# Editing a nanobody against an LXG domain-containing protein

The target is an LXG domain-containing protein from Oceanobacillus.

Target sequence: MPLSDNYKATDLALVMQEYERLFSATEKVFQMADTAQFELQGNAILEINGALENLSILNRKKKDADAVKPINEDIRRHMF

Starting nanobody, numbered sequentially along the chain: QVQLQESGGGLVQAGSSLRLACAATGSSVSRYAIGWYRQAPGKQRGMVAIIYRMGYTLYADSVKGRFTISRDNAKNTVYLQMNSLKPEDTATYYCHAKFIGVGFDPGGNIEYWGQGTQVTVSS

The predicted pose of the binder on its target:
Amino acid sequence: MPLSDNYKATDLALVMQEYERLFSATEKVFQMADTAQFELQGNAILEINGALENLSILNRKKKDADAVKPINEDIRRHMF
Amino acid sequence: QVQLQESGGGLVQAGSSLRLACAATGSSVSRYAIGWYRQAPGKQRGMVAIIYRMGYTLYADSVKGRFTISRDNAKNTVYLQMNSLKPEDTATYYCHAKFIGVGFDPGGNIEYWGQGTQVTVSS
């Protein structure tokens, strides 16, 4: 599905910033497994959660914007 | 940690095509969001195109439909295919790499720039 189905076009640069965070956090998670060094596992989980929370907010903005988009002429006539 | 070298610039007539290449050494292009920026004399440097790590691309409105950014991981190179060139496209074109890190790692956000390649489009 295109990203613009889930996010506003004007927000896509911000969305990509969160995707880049997820990519980096995931790399750290695999590094922890590869090296058996788990001291920062909680920090990695918080980073992933933070990125997902930000994406959820950006998705809500899209849903809210879709709810107020101009109604086409057929719909507008029936409402008034 | 990554070094960027642009190539493929030159002097061409309006309507022509050019392909710029940004060859990376020292690290994989797949670790970075790689972009092309351009600067004409007296103007601020502006974004032309970006390809993100996951493969998503963004373009400036002025180049949509004419320019295409792509990444070849095997050659460790990012390309900018520029079609239907206009005199307004005349600028120095810079390759840019950005890494967005995690907050708990001191490596943070890192940016690298190439030295630029000149593109001149005559009418």

All structures and binding effects here are computed rather than measured, so they may be mistaken.

## 1. What does Ile100→Ser do?

Ile100, in the nanobody's CDR3 loop, rests against target Gln17 and Glu20, and its backbone hydrogen-bonds to Ser24. With serine, predicted affinity falls, and the starting design remains the reference for comparison. The candidate has no reliable pose, but serine is probably too small and polar to replace isoleucine's packing.

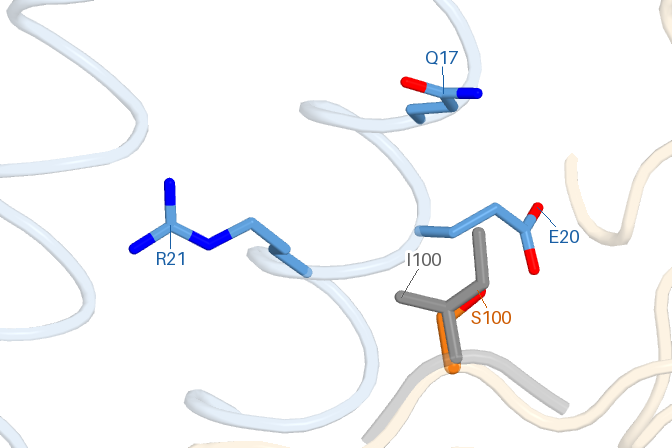
Ile100→Ser near target Gln17, Glu20 and Arg21, with the old side chain gray, the new one orange and target residues blue. Dashes in these pictures mark polar contacts in a single prediction; the discussion ignores those that don't recur across predictions.

## 2. How does Arg53→Gln + Tyr56→Gly fare?

In CDR2, Arg53 lies against target Glu20 and Phe23, hydrogen-bonds to Glu20 and Ser24, and forms a salt bridge with Glu27. Tyr56 covers target Leu3 and Met16. This candidate is a far poorer predicted binder and cannot be placed with confidence. Losing the positive charge, the aromatic ring or both could be responsible.

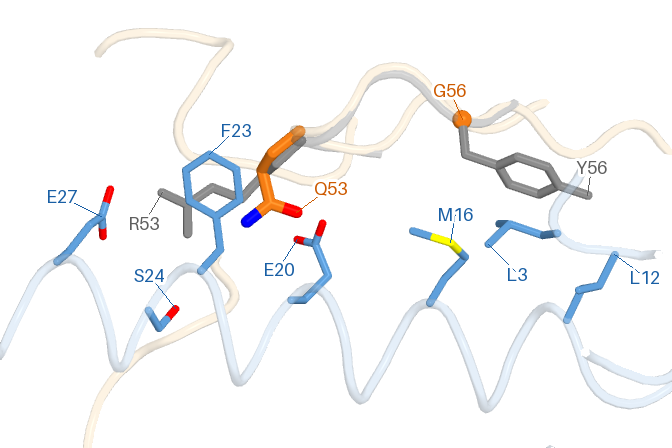
Arg53→Gln + Tyr56→Gly laid onto the reference pose, near target Leu3, Met16, Glu20 and Glu27.

## 3. What comes of Tyr52→Arg + Phe104→Ala?

Tyr52 of CDR2 contacts target Met16 and Glu20, while Phe104 of CDR3 nestles among target Lys28, Met32, Leu40, Asn43 and Ala44. Predicted affinity falls sharply, and no dependable pose emerges. Removing rings from both loops probably costs substantial packing, though the two effects cannot be separated.

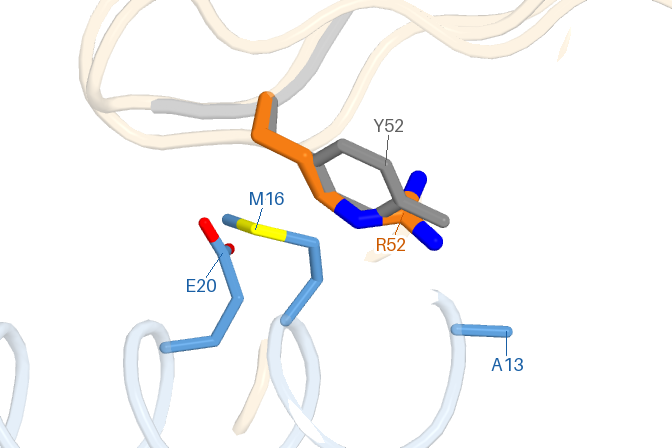
Tyr52→Arg laid onto the reference pose, beside target Ala13, Met16 and Glu20.

## 4. What happens with Gly103→Pro?

Gly103 in CDR3 makes a backbone hydrogen bond to target Glu47. The proline candidate is superior by the score and becomes the reference.

Pro103 leans against target Glu47 in place of that bond. Elsewhere, Arg53 loses its salt bridge to target Glu27, and Val102 and Phe104 lose their packing against target Glu47 and Met32, respectively. These contacts do not explain the gain. Proline restricts the backbone, so it may hold the loop in a useful shape.

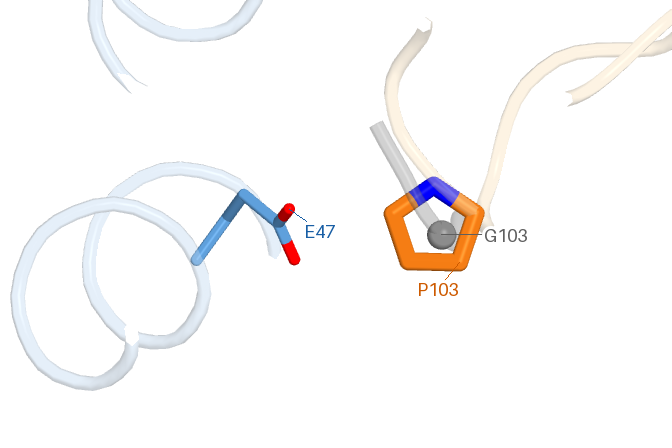
Gly103→Pro next to target Glu47.

## 5. Does Gly101→Ser make a difference?

Gly101, also in CDR3, only grazes target Ser24 and Glu47. Serine here makes a poorer predicted binder. It keeps just the faint contact with target Ser24, a change too small to account clearly for the result.

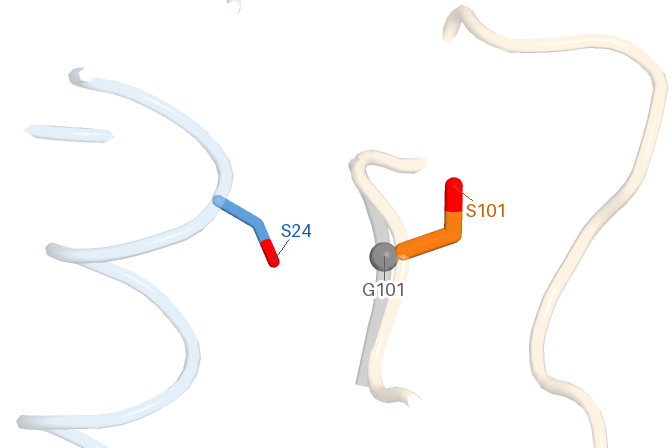
Gly101→Ser beside target Ser24.

## 6. What is the effect of Phe99→Arg?

Phe99 in CDR3 has only a marginal contact with target Ser24. By the score, the candidate is far inferior.

Arg99 forms a salt bridge with target Glu27, and Arg53 regains its own. However, binder Leu58 loses its packing against target Leu12 and Ala13, as does Ile100 against target Gln17. The new charge pairs may come at the expense of fit elsewhere.

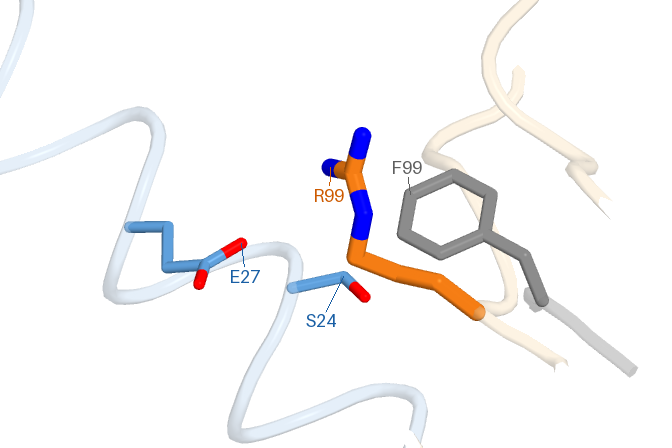
Phe99→Arg with target Ser24 and Glu27.

## 7. Where does Gly101→Val + Val102→Gly lead?

Together these edits move a valine one place earlier in CDR3. Gly101 brushes target Ser24 and Glu47, while Val102 sits against target Ser24, Ala25 and Lys28. Predicted affinity rises sharply, and this candidate, which retains Pro103, becomes the reference.

Gly102 now makes a backbone hydrogen bond to target Glu47, while Val101 only skims the surface. Binder Met54, Tyr56 and Phe99 gain packing against target Leu3, Leu12 and Ser24, respectively. Tyr56 leaves target Leu3, and Leu58 leaves target Leu12 and Ala13. Glycine may let the loop approach more closely and reseat the binder, but neither edit can take the credit alone.

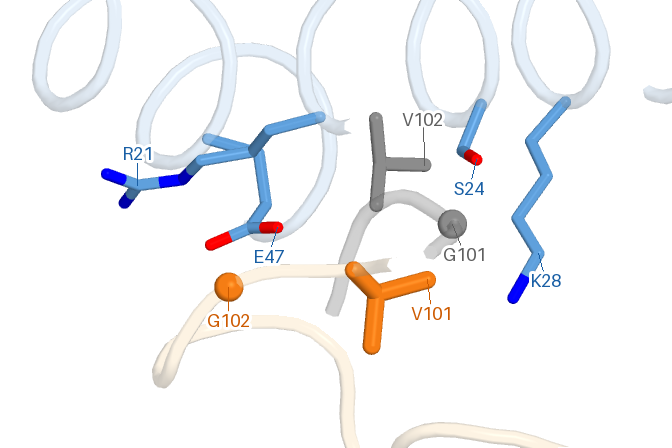
Gly101→Val + Val102→Gly, with the old binder laid onto the new pose, near target Arg21, Ser24, Lys28 and Glu47.

## 8. What does Pro103→Ile change?

In the new reference, Pro103 touches target Arg21 and Glu47 only lightly. Isoleucine yields a much poorer predicted binder, with an uncertain pose. Since proline has now outperformed both glycine and isoleucine, its value plausibly lies in shaping CDR3.

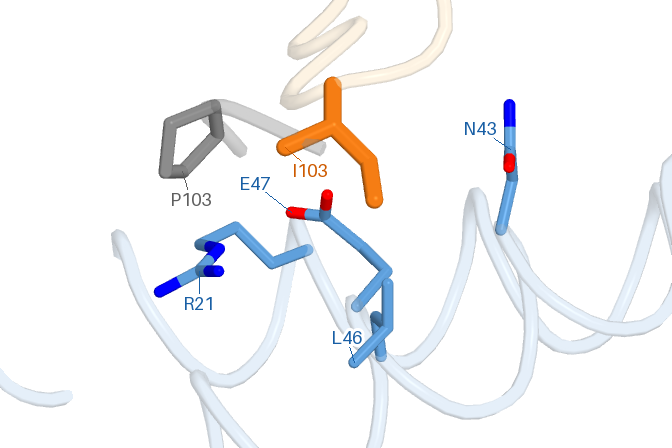
Pro103→Ile among target Arg21, Asn43, Leu46 and Glu47.

## 9. Does Ala33→Ser matter?

Ala33 in CDR1 just reaches target Glu20. Adding a hydroxyl makes predicted affinity fall steeply. Ser33 keeps that slight contact, while binder Phe99 stops packing against target Glu27. The hydroxyl might disturb the neighboring loops, but the contacts leave the size of the drop unexplained.

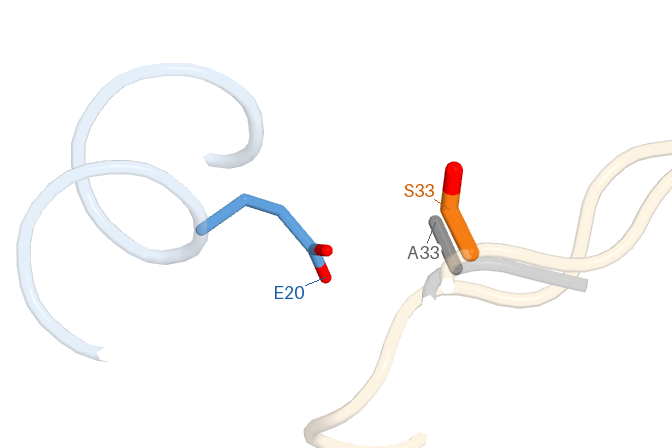
Ala33→Ser close to target Glu20.

## 10. How does Ile100→Pro + Phe104→Thr compare?

Within CDR3, Ile100 contacts target Glu20 and bonds through its backbone to Ser24. Phe104 now lies against target Leu46 and Glu47, with backbone hydrogen bonds to Asn43 and Glu47. The candidate is inferior by the score.

Both replacements preserve these contacts, and Thr104 adds hydrogen bonding to target Glu47, so the cause is unclear. Smaller side chains may bury less surface, and new hydrogen bonds must compete with water.

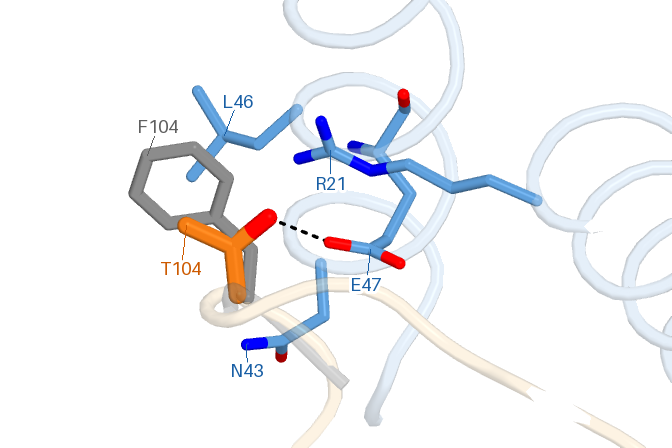
Phe104→Thr with target Arg21, Asn43, Leu46 and Glu47.

## 11. What follows from Arg53→Pro + Tyr56→Gly?

Back in CDR2, Arg53 now forms salt bridges with target Glu20 and Glu27, hydrogen-bonds to Glu20 and Ser24, and rests on Phe23. Tyr56 covers target Leu12 and Met16. The result is a far poorer predicted binder with no trustworthy pose. As in candidate 2, a charge and a ring disappear together, and proline could also distort the loop.

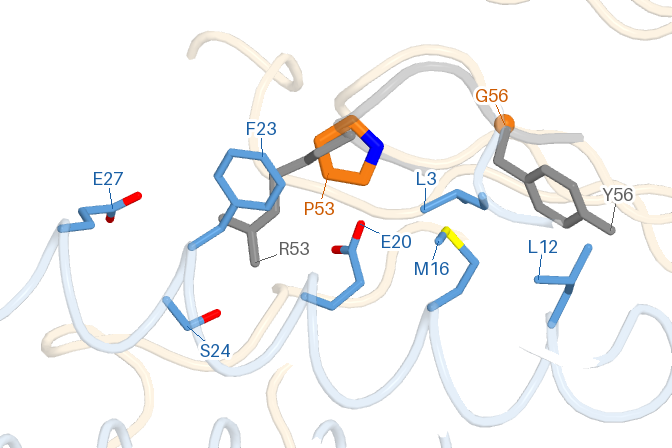
Arg53→Pro + Tyr56→Gly laid onto the reference pose, near target Leu12, Met16, Glu20, Phe23 and Glu27.

## 12. What does Tyr32→Met + Asp105→Ile do?

Tyr32 in CDR1 grazes target Glu20. Asp105 in CDR3 forms a salt bridge with target Lys28 while sitting against Glu47, a like charge. Predicted affinity falls a long way.

Met32 makes no lasting contact, and Ile105 touches only target Glu47. Binder Arg53 also loses its salt bridge to target Glu20 and some hydrogen bonding. These losses probably outweigh any relief from charge repulsion, though either edit could contribute.

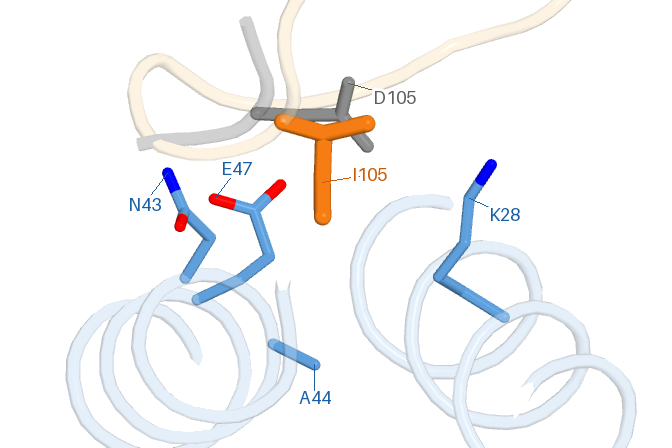
Asp105→Ile beside target Lys28, Asn43, Ala44 and Glu47.

## 13. How does Tyr56→Leu fare?

This CDR2 edit replaces the ring lying against target Leu12 and Met16, leaving binder Arg53 intact. The candidate is far inferior by the score, and its placement is uncertain. Hydrophobic character alone seems insufficient here: tyrosine's reach, flat face or hydroxyl may matter.

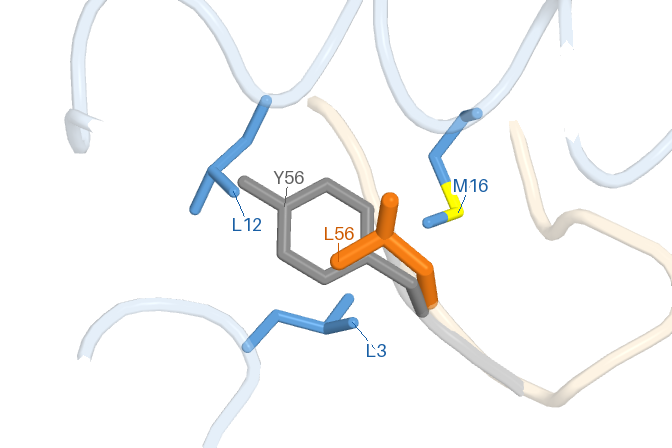
Tyr56→Leu laid onto the reference pose, with target Leu3, Leu12 and Met16.

## 14. What happens with Val101→Tyr?

Val101 in CDR3 makes glancing contact with target Arg21, Ser24, Lys28 and Glu47. Tyrosine gives a much poorer predicted binder.

Tyr101 settles against target Lys28. Binder Asp105 trades its packing against target Glu47 for a backbone hydrogen bond, and Pro106 loses its packing against target Asn43. The bulky ring may push the rest of the loop out of position.

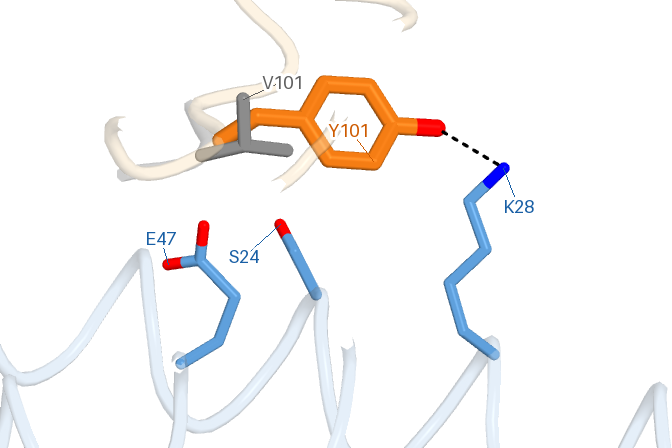
Val101→Tyr near target Ser24, Lys28 and Glu47.

## 15. What comes of Gly102→Arg + Pro106→Gln?

In CDR3, the Gly102 backbone bonds to target Glu47, and Pro106 rests on target Leu40 and Asn43. Predicted affinity falls heavily, with no reliable pose to inspect. Glycine allows unusual backbone angles and proline limits motion, so replacing either could alter the loop's shape.

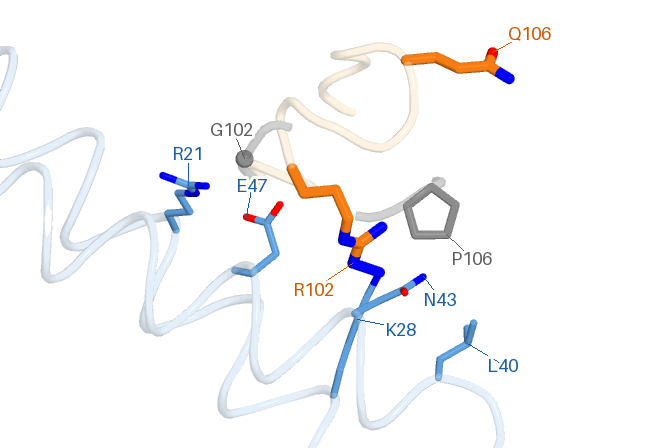
Gly102→Arg + Pro106→Gln among target Arg21, Lys28, Leu40, Asn43 and Glu47.

## 16. Where does Asp105→Glu + Pro106→Trp lead?

Both CDR3 residues grow: Asp105, which pairs with target Lys28 beside Glu47, and Pro106, which contacts target Leu40 and Asn43. By the score, this candidate is far inferior.

Glu105 keeps the salt bridge, but Trp106 merely brushes target Asn43. Losing proline's compact fit is a plausible cause, although the longer acid may also contribute.

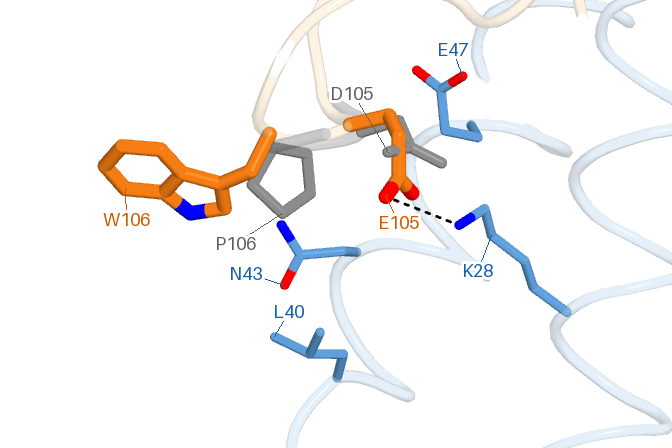
Asp105→Glu + Pro106→Trp with target Lys28, Leu40, Asn43 and Glu47.

## 17. What is the effect of Phe99→Leu + Asp105→Ala?

Phe99 now spans target Ser24, Glu27 and Lys28, while Asp105, further along CDR3, pairs with that lysine and touches target Glu47. The candidate is a poorer predicted binder.

Leu99 only skims target Ser24 and Glu27, and Ala105 contacts Glu47 alone. Both positions let go of target Lys28, which may explain the decline.

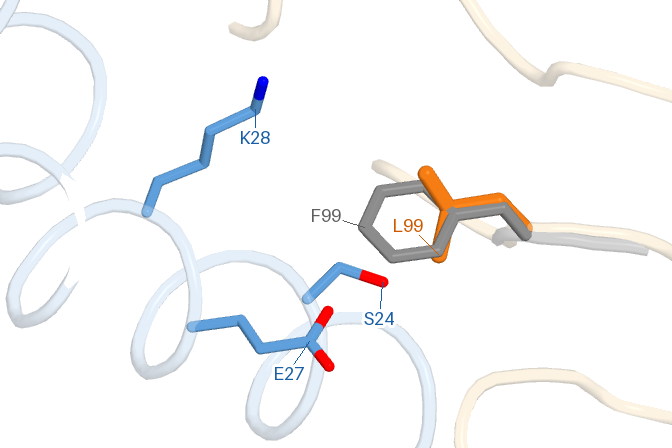
Phe99→Leu beside target Ser24, Glu27 and Lys28.

## What does this target want from a binder?

The best design is candidate 7, which carries Gly101→Val + Val102→Gly + Gly103→Pro and is a far better predicted binder than the starting nanobody. Its interface is modelled with confidence.

Final sequence: QVQLQESGGGLVQAGSSLRLACAATGSSVSRYAIGWYRQAPGKQRGMVAIIYRMGYTLYADSVKGRFTISRDNAKNTVYLQMNSLKPEDTATYYCHAKFIVGPFDPGGNIEYWGQGTQVTVSS

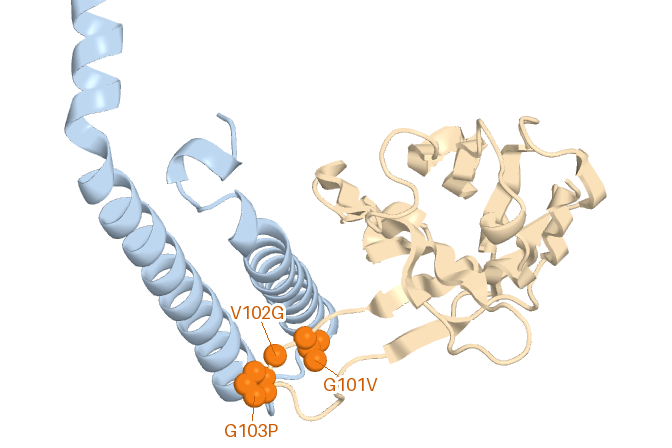
The whole final complex, with the target pale blue, the binder pale orange and side chains that differ from the start as orange spheres.

The predictions favor large nonpolar side chains in CDR2, where Tyr52, Met54 and Tyr56 cover a patch formed by target Leu3, Leu12, Met16, Tyr19 and Phe23. Of these, only Tyr56 is edited alone, and leucine is a poor substitute. Nearby, positive charge suits the target's acids: binder Arg53 pairs with target Glu20 and Glu27, and binder Arg31 with Glu27.

In CDR3, they favor an aromatic Phe99 and a hydrophobic Ile100 along the target helix from Glu20 to Lys28. The Val101, Gly102 and Pro103 stretch appears to supply shape, presenting the backbone to target Glu47. Beyond it, the binder places the Phe104 ring against target Leu46, the acidic Asp105 against target Lys28, and the compact Pro106 against target Leu40 and Asn43. Those three positions are only tested in paired edits, so their individual needs are less certain.

The predictions disfavor removing the interface's aromatic rings, replacing the glycine at 102 or the prolines at 103 and 106, putting tyrosine at 101, or introducing serine at 33, 100 or 101. An added salt bridge or hydrogen bond is no guarantee of higher predicted affinity, and preserving packing and loop shape appears to matter more.